# A nanobody against the oily and acidic face of an acyl carrier protein

This site poses a mixed chemical problem: exposed leucines and phenylalanines lie among acidic and small polar residues, so a binder must cover oily surface without stranding a charge or a hydrogen-bonding group. The target is an acyl carrier protein from the Bacteroidota/Chlorobiota group, and the binder is a nanobody.

Target sequence: MSTIINRDSLLELLSTRLQLLEIEKGDVDTEQSLFEQGILDSLSFLEFAVEIEGKYDIELDFSELEPTEFNSIEKLSKIIENAN

Starting nanobody: DVQLVESGGGLVQPGGSLRLSCAASGRTFSDGLVGWFRQAPGKAREFVVAIDGDGRTVDAVSLEGRFTISRDNAKNTVYLQINSLRPEDTAVYYCASLTADYDDDEDGYTLEIYWGQGTLVTVSS

Structure prediction before any mutation:
């Protein structure tokens, strides 16, 4: 499924941050909030969002996204799929 | 809840500069993260730049460093300096307060965005 490809790509975008946090890619729960896992905070989420927009050549519409719609790898991969 | 009021928008010529202000009243910014976003008619509301309480900044790569955010904690105000203005910068500019909150009912942390009312910037020759 295309979701698997986007999950791997999103995990790769996080790789530098995961290394700093000493978290293995395989230990990331793709369905749990990245905030709950301690992987992102508000600032680093915006950094990640900018990286996503650049990598996938998309524009995220922050006026239409509910907070819970982009807080996990799985949810972000769905948004990227729908934008492509 | 925080109340955000943007000001400083207006009509400017291409190549000009403009300084926008975002003043907060009521409760202060909860985690100190304030962002600027913009929305042109019929377009997505896109991220421009943000600053946290420690002065760390993140900006959108597509804006080529023309946008500079700064913070005056004594006035509880954040500024956006826009230089080398282009017609494609025409948009309503929104200030926003961003916090990550734990919500027991939602089973985890969520990102909350509190929007201001916006200020219009028009770049036209």
């Amino acid at each position: 499924m295309s979701t698997i490809i986007n999950r791997d790509s999103l995990l790769e975008l996080l790789s530098t941050r995961l290394q700093l946090l000493e978290i293995e890619k395989g230990d990331v729960d793709t369905e749990q909030s990245l905030f709950e896992q301690g992987i992102l905070d508000s600032l680093s989420f915006l950094e990640f969002a900018v990286e996503i927009e650049g990598k996938y050549d998309i524009e995220l519409d922050f006026s239409e996204l509910e907070p819970t719609e982009f807080n996990s790898i799985e949810k972000l991969s769905k948004i990227i799929e729908n934008a492509n | 809840d925080v109340q955000l009021v943007e000001s400083g928008g207006g009509l400017v010529q291409p190549g000009g500069s403009l300084r926008l202000s975002c003043a907060a009243s009521g409760r202060t910014f909860s985690d100190g993260l304030v962002g600027w976003f913009r929305q042109a008619p019929g377009k997505a509301r896109e991220f421009v730049v943000a600053i946290d309480g420690d002065g760390r900044t993140v900006d959108a790569v597509s804006l080529e460093g023309r946008f500079t955010i700064s913070r005056d904690n004594a006035k509880n105000t954040v500024y956006l300096q826009i230089n080398s203005l282009r017609p494609e910068d025409t948009a309503v500019y929104y200030c926003a307060s961003l916090t990550a909150d734990y919500d027991d009912d939602e089973d985890g942390y969520t990102l909350e965005i509190y929007w201001g009312q916006g200020t219009l910037v028009t770049v036209s020759s």

All structures and effects on binding described here come from computational prediction, not from laboratory measurement. Numbering is sequential along each chain, rather than by an antibody scheme.

At the start, the nanobody's CDR1 and CDR2 loops meet target L43, and its framework rests against target F62. CDR3 reaches from target S42 and L46 across to target F35, E36 and T68. Each design modifies the working design, the best one so far.

## CDR3 along target S33 to E36

The first design combines Y109Q, L111W and E112Y, and predicted binding is weaker. Binder Y109 lay against target F35 and E36, with a backbone hydrogen bond to target S33; glutamine keeps only F35. The tryptophan trades target F35 and S42 for L46 and P67, so poorer coverage of F35 may be part of the cost.

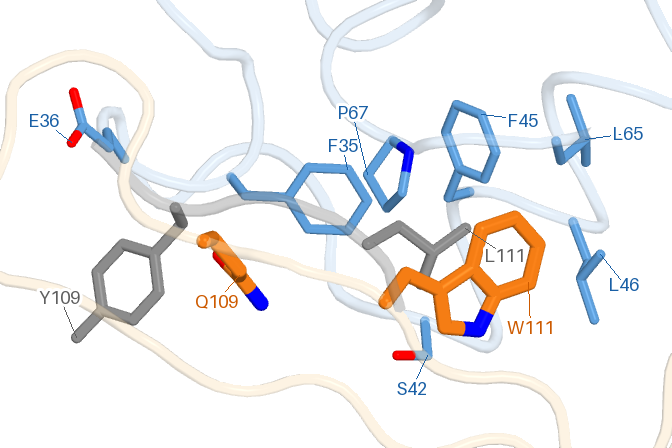
L111W and Y109Q near target F35, E36, F45 and P67, with old side chains gray, new ones orange and target residues blue. In every panel, a dashed line is a polar contact in that particular model; the text follows the consensus of the predictions, so the two can differ.

T99L with Y109L also weakens the modelled interaction. Binder L109 retains target S33 and F35 but lets go of E36, while position 99 only grazes target S42 before and after. Either substitution could be responsible.

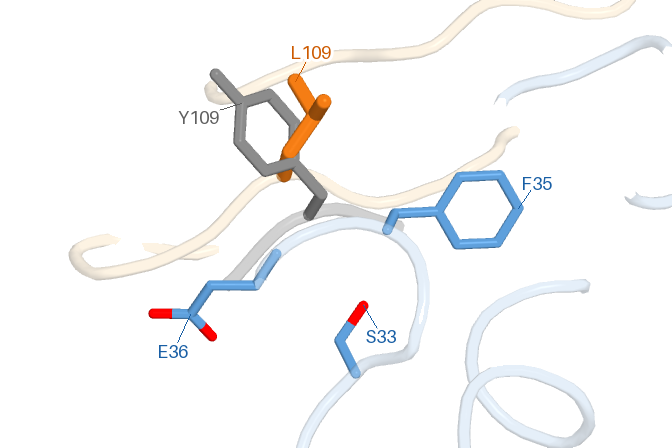
Y109L beside target S33, F35 and E36.

With D52E and Y109M, predicted binding is again weaker. Methionine merely brushes target S33 and F35. In CDR2, the longer acid at 52 comes close to target D41, which plausibly adds repulsion.

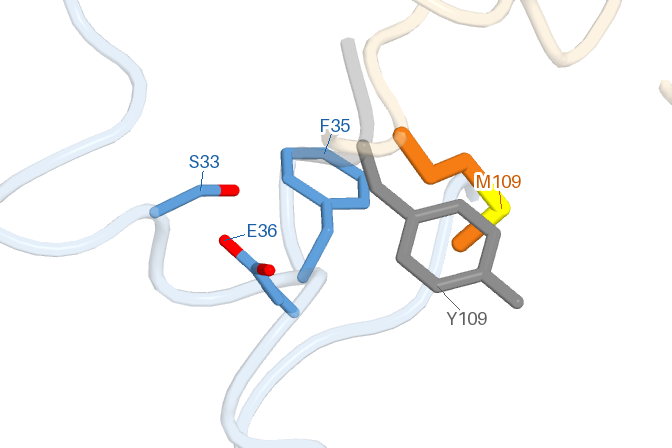
Y109M with target S33, F35 and E36.

G108E, Y109L and T110V together make the modelled interaction stronger. Where glycine offered almost nothing, binder E108 lies against target S33 and E36 and hydrogen-bonds to the S33 backbone. Binder L109 keeps the tyrosine's contacts and adds a backbone hydrogen bond to target E36, although V110 sits more loosely on target T68. The added hydrogen bonds may secure the loop, and all three substitutions enter the working design.

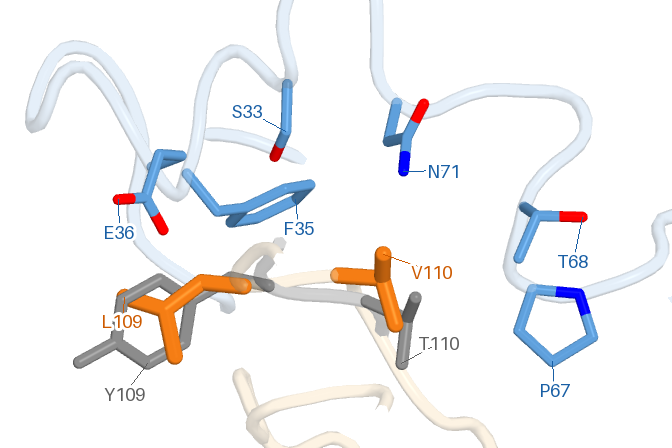
Y109L and T110V among target S33, F35, E36 and T68.

## The flanks of CDR3, near target S42 and P67

L98P, T99G and L109G leave predicted binding much weaker. The two leucines had covered target L46, F35 and E36, and the variant cannot be placed reliably. Proline lacks a backbone NH and glycines add flexibility, so the loop may lose its shape.

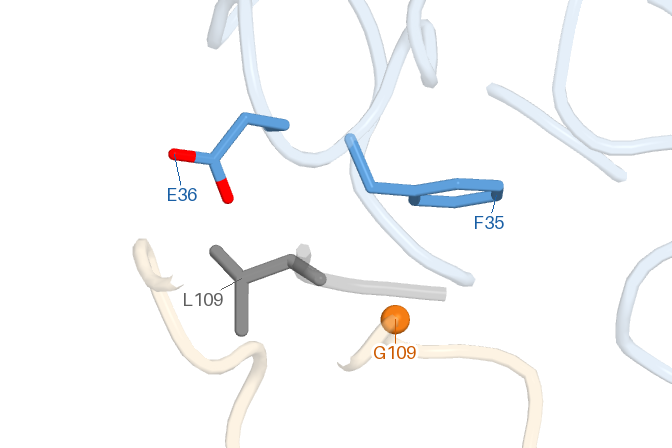
L109G near target F35 and E36, with the variant laid onto the earlier design's pose.

The modelled interaction gets weaker with V110K and E112I. Lysine settles on target T68, but isoleucine gives up the glutamate's contact with target P67. Binder E106 also leaves target T68 and binder E108 loses its hydrogen bond, suggesting a shift along the loop.

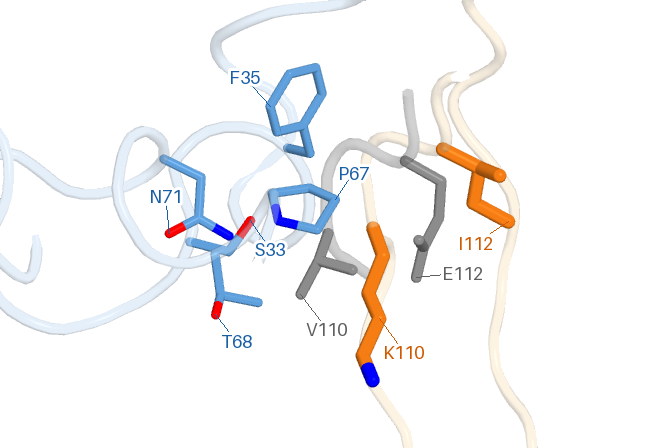
V110K and E112I near target P67, T68 and N71.

Pairing L111Y with I113L makes predicted binding far weaker. Binder L111 had nestled among target F35, S42, F45 and F70, whereas tyrosine holds only F35. Binder L113 picks up target P67. A larger, hydroxyl-bearing ring probably fits this aromatic cluster poorly, consistent with the earlier tryptophan, though neither was tried alone.

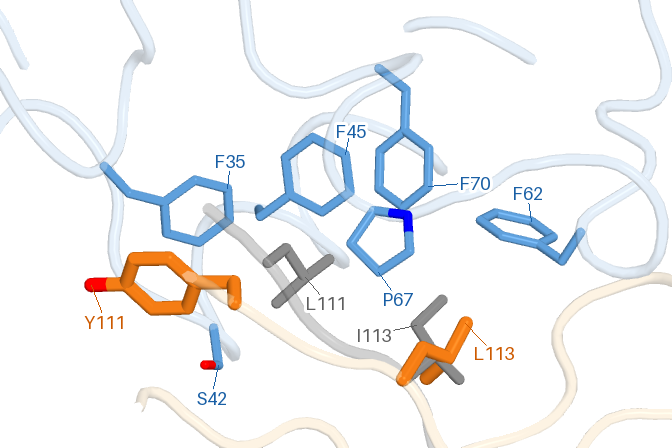
L111Y and I113L among target F35, F45, F62, P67 and F70.

T99L on its own weakens the modelled interaction sharply. The threonine hardly meets target S42, yet with leucine no dependable arrangement of the complex emerges. Direct contacts do not explain this; threonine may support the loop's own conformation.

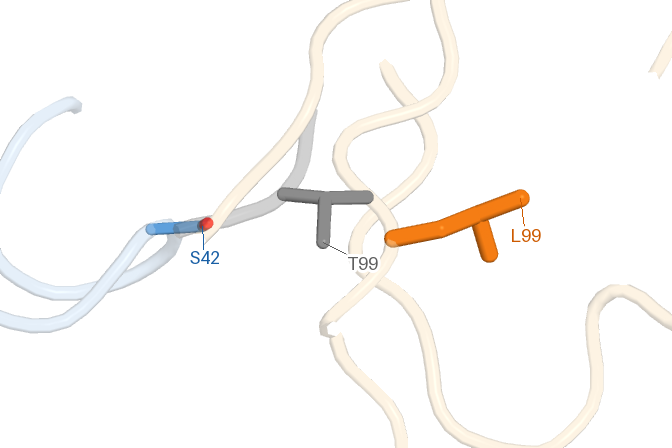
T99L beside target S42, with the variant laid onto the earlier design's pose.

Predicted binding is weaker for I113Y. Isoleucine skimmed target F62 and F70, while tyrosine leans on target P67. Binder E106 and E108 again lose their respective holds on target T68 and the S33 backbone, so the ring seems to gain its contact at its neighbours' expense.

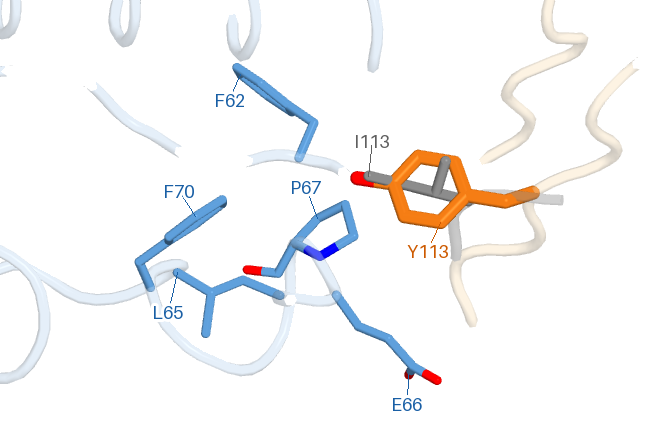
I113Y with target F62, P67 and F70.

## The rim around target E36

E108R, L109K and T110S's valine-based counterpart, V110S, make the modelled interaction much weaker. Arginine still touches target E36 and lysine target F35, but the hydrogen bonds to target S33 and E36 vanish, and serine finds no steady partner. Neither positive charge forms a salt bridge, despite the nearby acid.

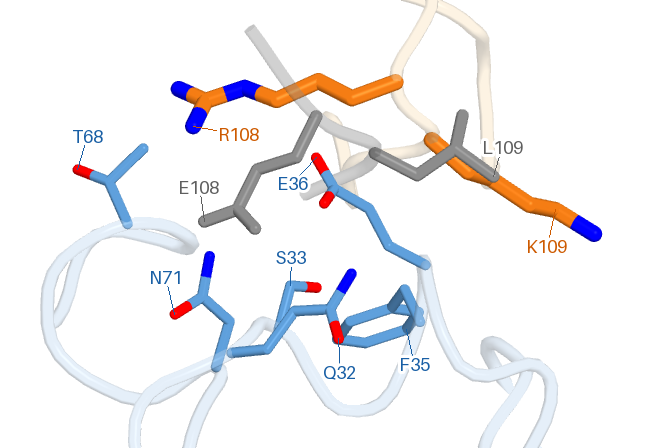
L109K and E108R near target S33, F35 and E36.

When E108R comes with L109D, predicted binding is likewise far weaker. Both positions lose their hydrogen bonds and retain only glancing contacts. Aspartate is an unlikely replacement for leucine against target F35, although the arginine common to both designs may share the blame.

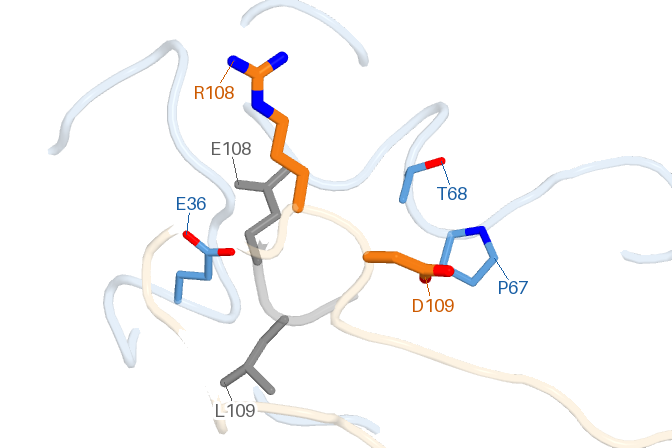
L109D and E108R near target E36, P67 and T68, with the old binder laid onto the new pose.

## The helix bearing target L43 and L46

A design with V58L, L98I and L109Q has a weaker modelled interaction. Position 58 keeps target L43, L46 and E47, but binder I98 loosens from target L46 and loses the backbone hydrogen bond to target S42. Glutamine abandons target F35, so the losses appear to lie mainly in CDR3.

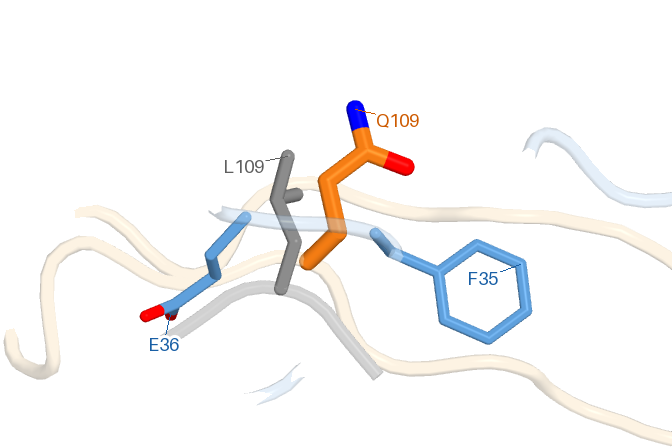
L109Q beside target F35 and E36.

L33V, alone in CDR1, strengthens predicted binding and is carried forward. Valine keeps target S42 and L43 while releasing L46, and binder D52 now rests on target L43. The shorter side chain may let CDR2 sit closer to the helix.

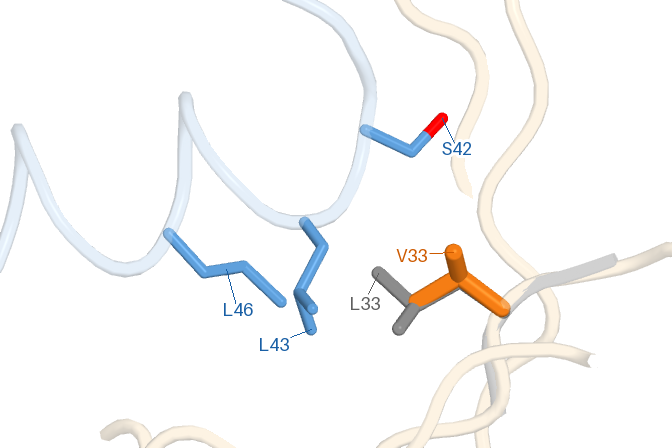
L33V against target S42, L43 and L46.

With A50Y and L109R, the modelled interaction gets far weaker. Binder A50 lay at the fringe of target L43 and L46, and binder L109 covered target F35. The variant has no trustworthy placement, so crowding by tyrosine and a misplaced charge remain conjectures.

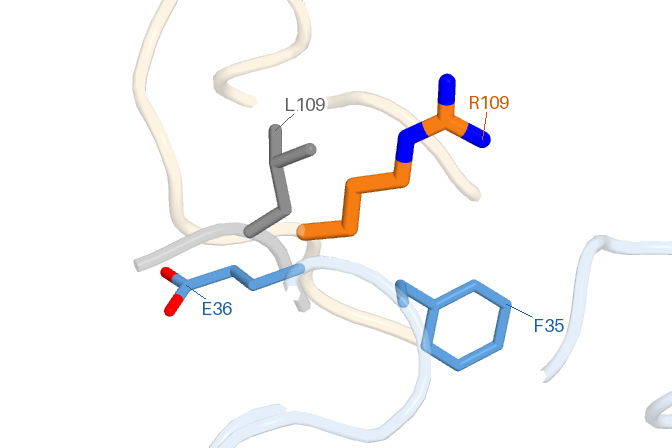
L109R with target F35 and E36.

## CDR3 across target F35, L46 and T68

A100V and Y102R give stronger predicted binding, and both join the working design. Valine stays on target F35, while arginine forms a salt bridge with target E36 where tyrosine had no steady contact. Binder E108 moves from target S33 to N71 and K75, replacing binder E106 as that lysine's partner, and binder D103 meets target T68. Better charge pairing is a plausible cause, though valine may contribute.

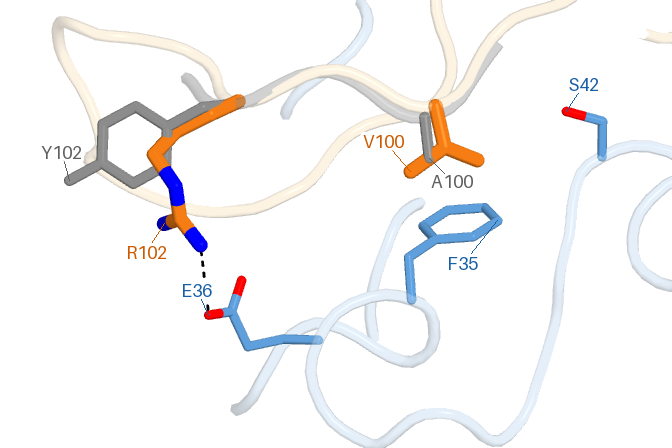
A100V and Y102R near target F35, E36 and S42.

V100P with L109P weakens the modelled interaction greatly. Both positions leave target F35, position 109 loses its backbone hydrogen bonds to target S33, E36 and N71, and binder R102 loses its salt bridge. Proline's constrained backbone probably cannot follow the path these contacts require.

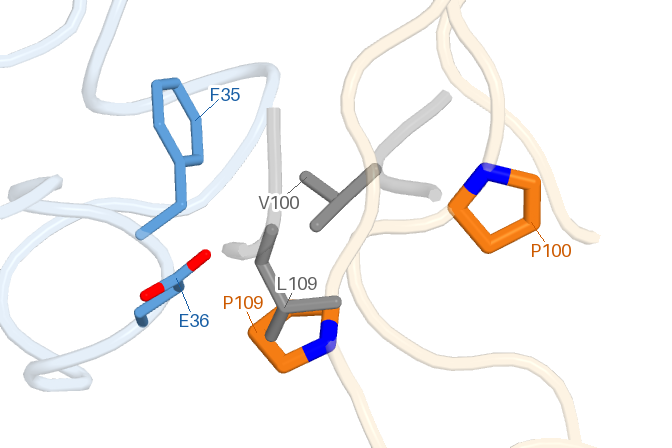
L109P and V100P near target F35 and E36, with the old binder laid onto the new pose.

Predicted binding is stronger with L98F and E106T, and both are kept. Phenylalanine stays on target L46 without the leucine's backbone hydrogen bond to target S42, and threonine stays on target T68. Binder V110, I113 and W115 gain target N71, F62 and S63 respectively, while binder R45, F47 and E112 give up contacts. A broader hydrophobic face and one less acid near an acidic target could both help.

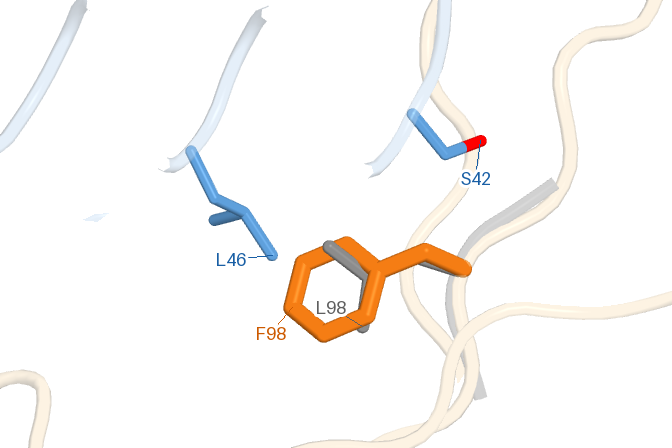
L98F beside target S42 and L46.

## The interface as a whole

That design is the best overall, with predicted binding far stronger than at the start. It carries L33V, L98F, A100V, Y102R, E106T, G108E, Y109L and T110V.

Final nanobody: DVQLVESGGGLVQPGGSLRLSCAASGRTFSDGVVGWFRQAPGKAREFVVAIDGDGRTVDAVSLEGRFTISRDNAKNTVYLQINSLRPEDTAVYYCASFTVDRDDDTDELVLEIYWGQGTLVTVSS

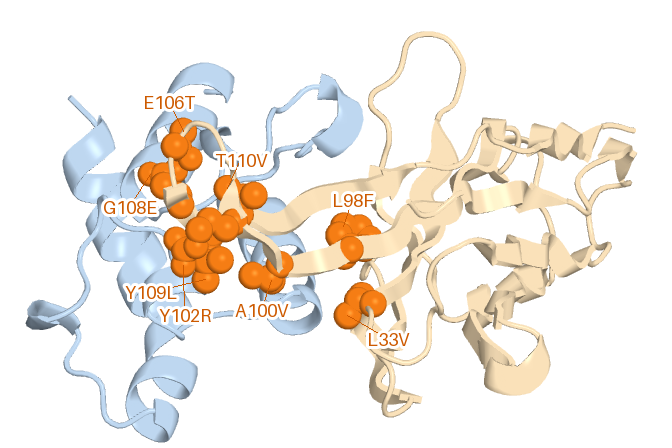
The whole final complex, with the target pale blue, the binder pale orange and side chains that differ from the start as orange spheres.

The predictions favor a hydrophobic centre with closely fitted side chains. Binder V100, L109 and L111 cover target F35, with L111 also reaching target F45 and F70. Binder V33 and V58 meet target L43, aromatic binder residues F47 and F98 meet target L46, and binder I113 and W115 meet target F62. Around this centre, they favor backbone hydrogen bonds at binder 109 and charges with specific partners: arginine at 102 for target E36, and glutamate at 108 for target N71 and K75.

They disfavor leucine at binder 99 and tyrosine at 113. Judging from combined substitutions only, they also disfavor large rings at 111, arginine at 108, charged or polar replacements for L109, a longer acid at 52, and prolines or new glycines in the contacting stretches of CDR3.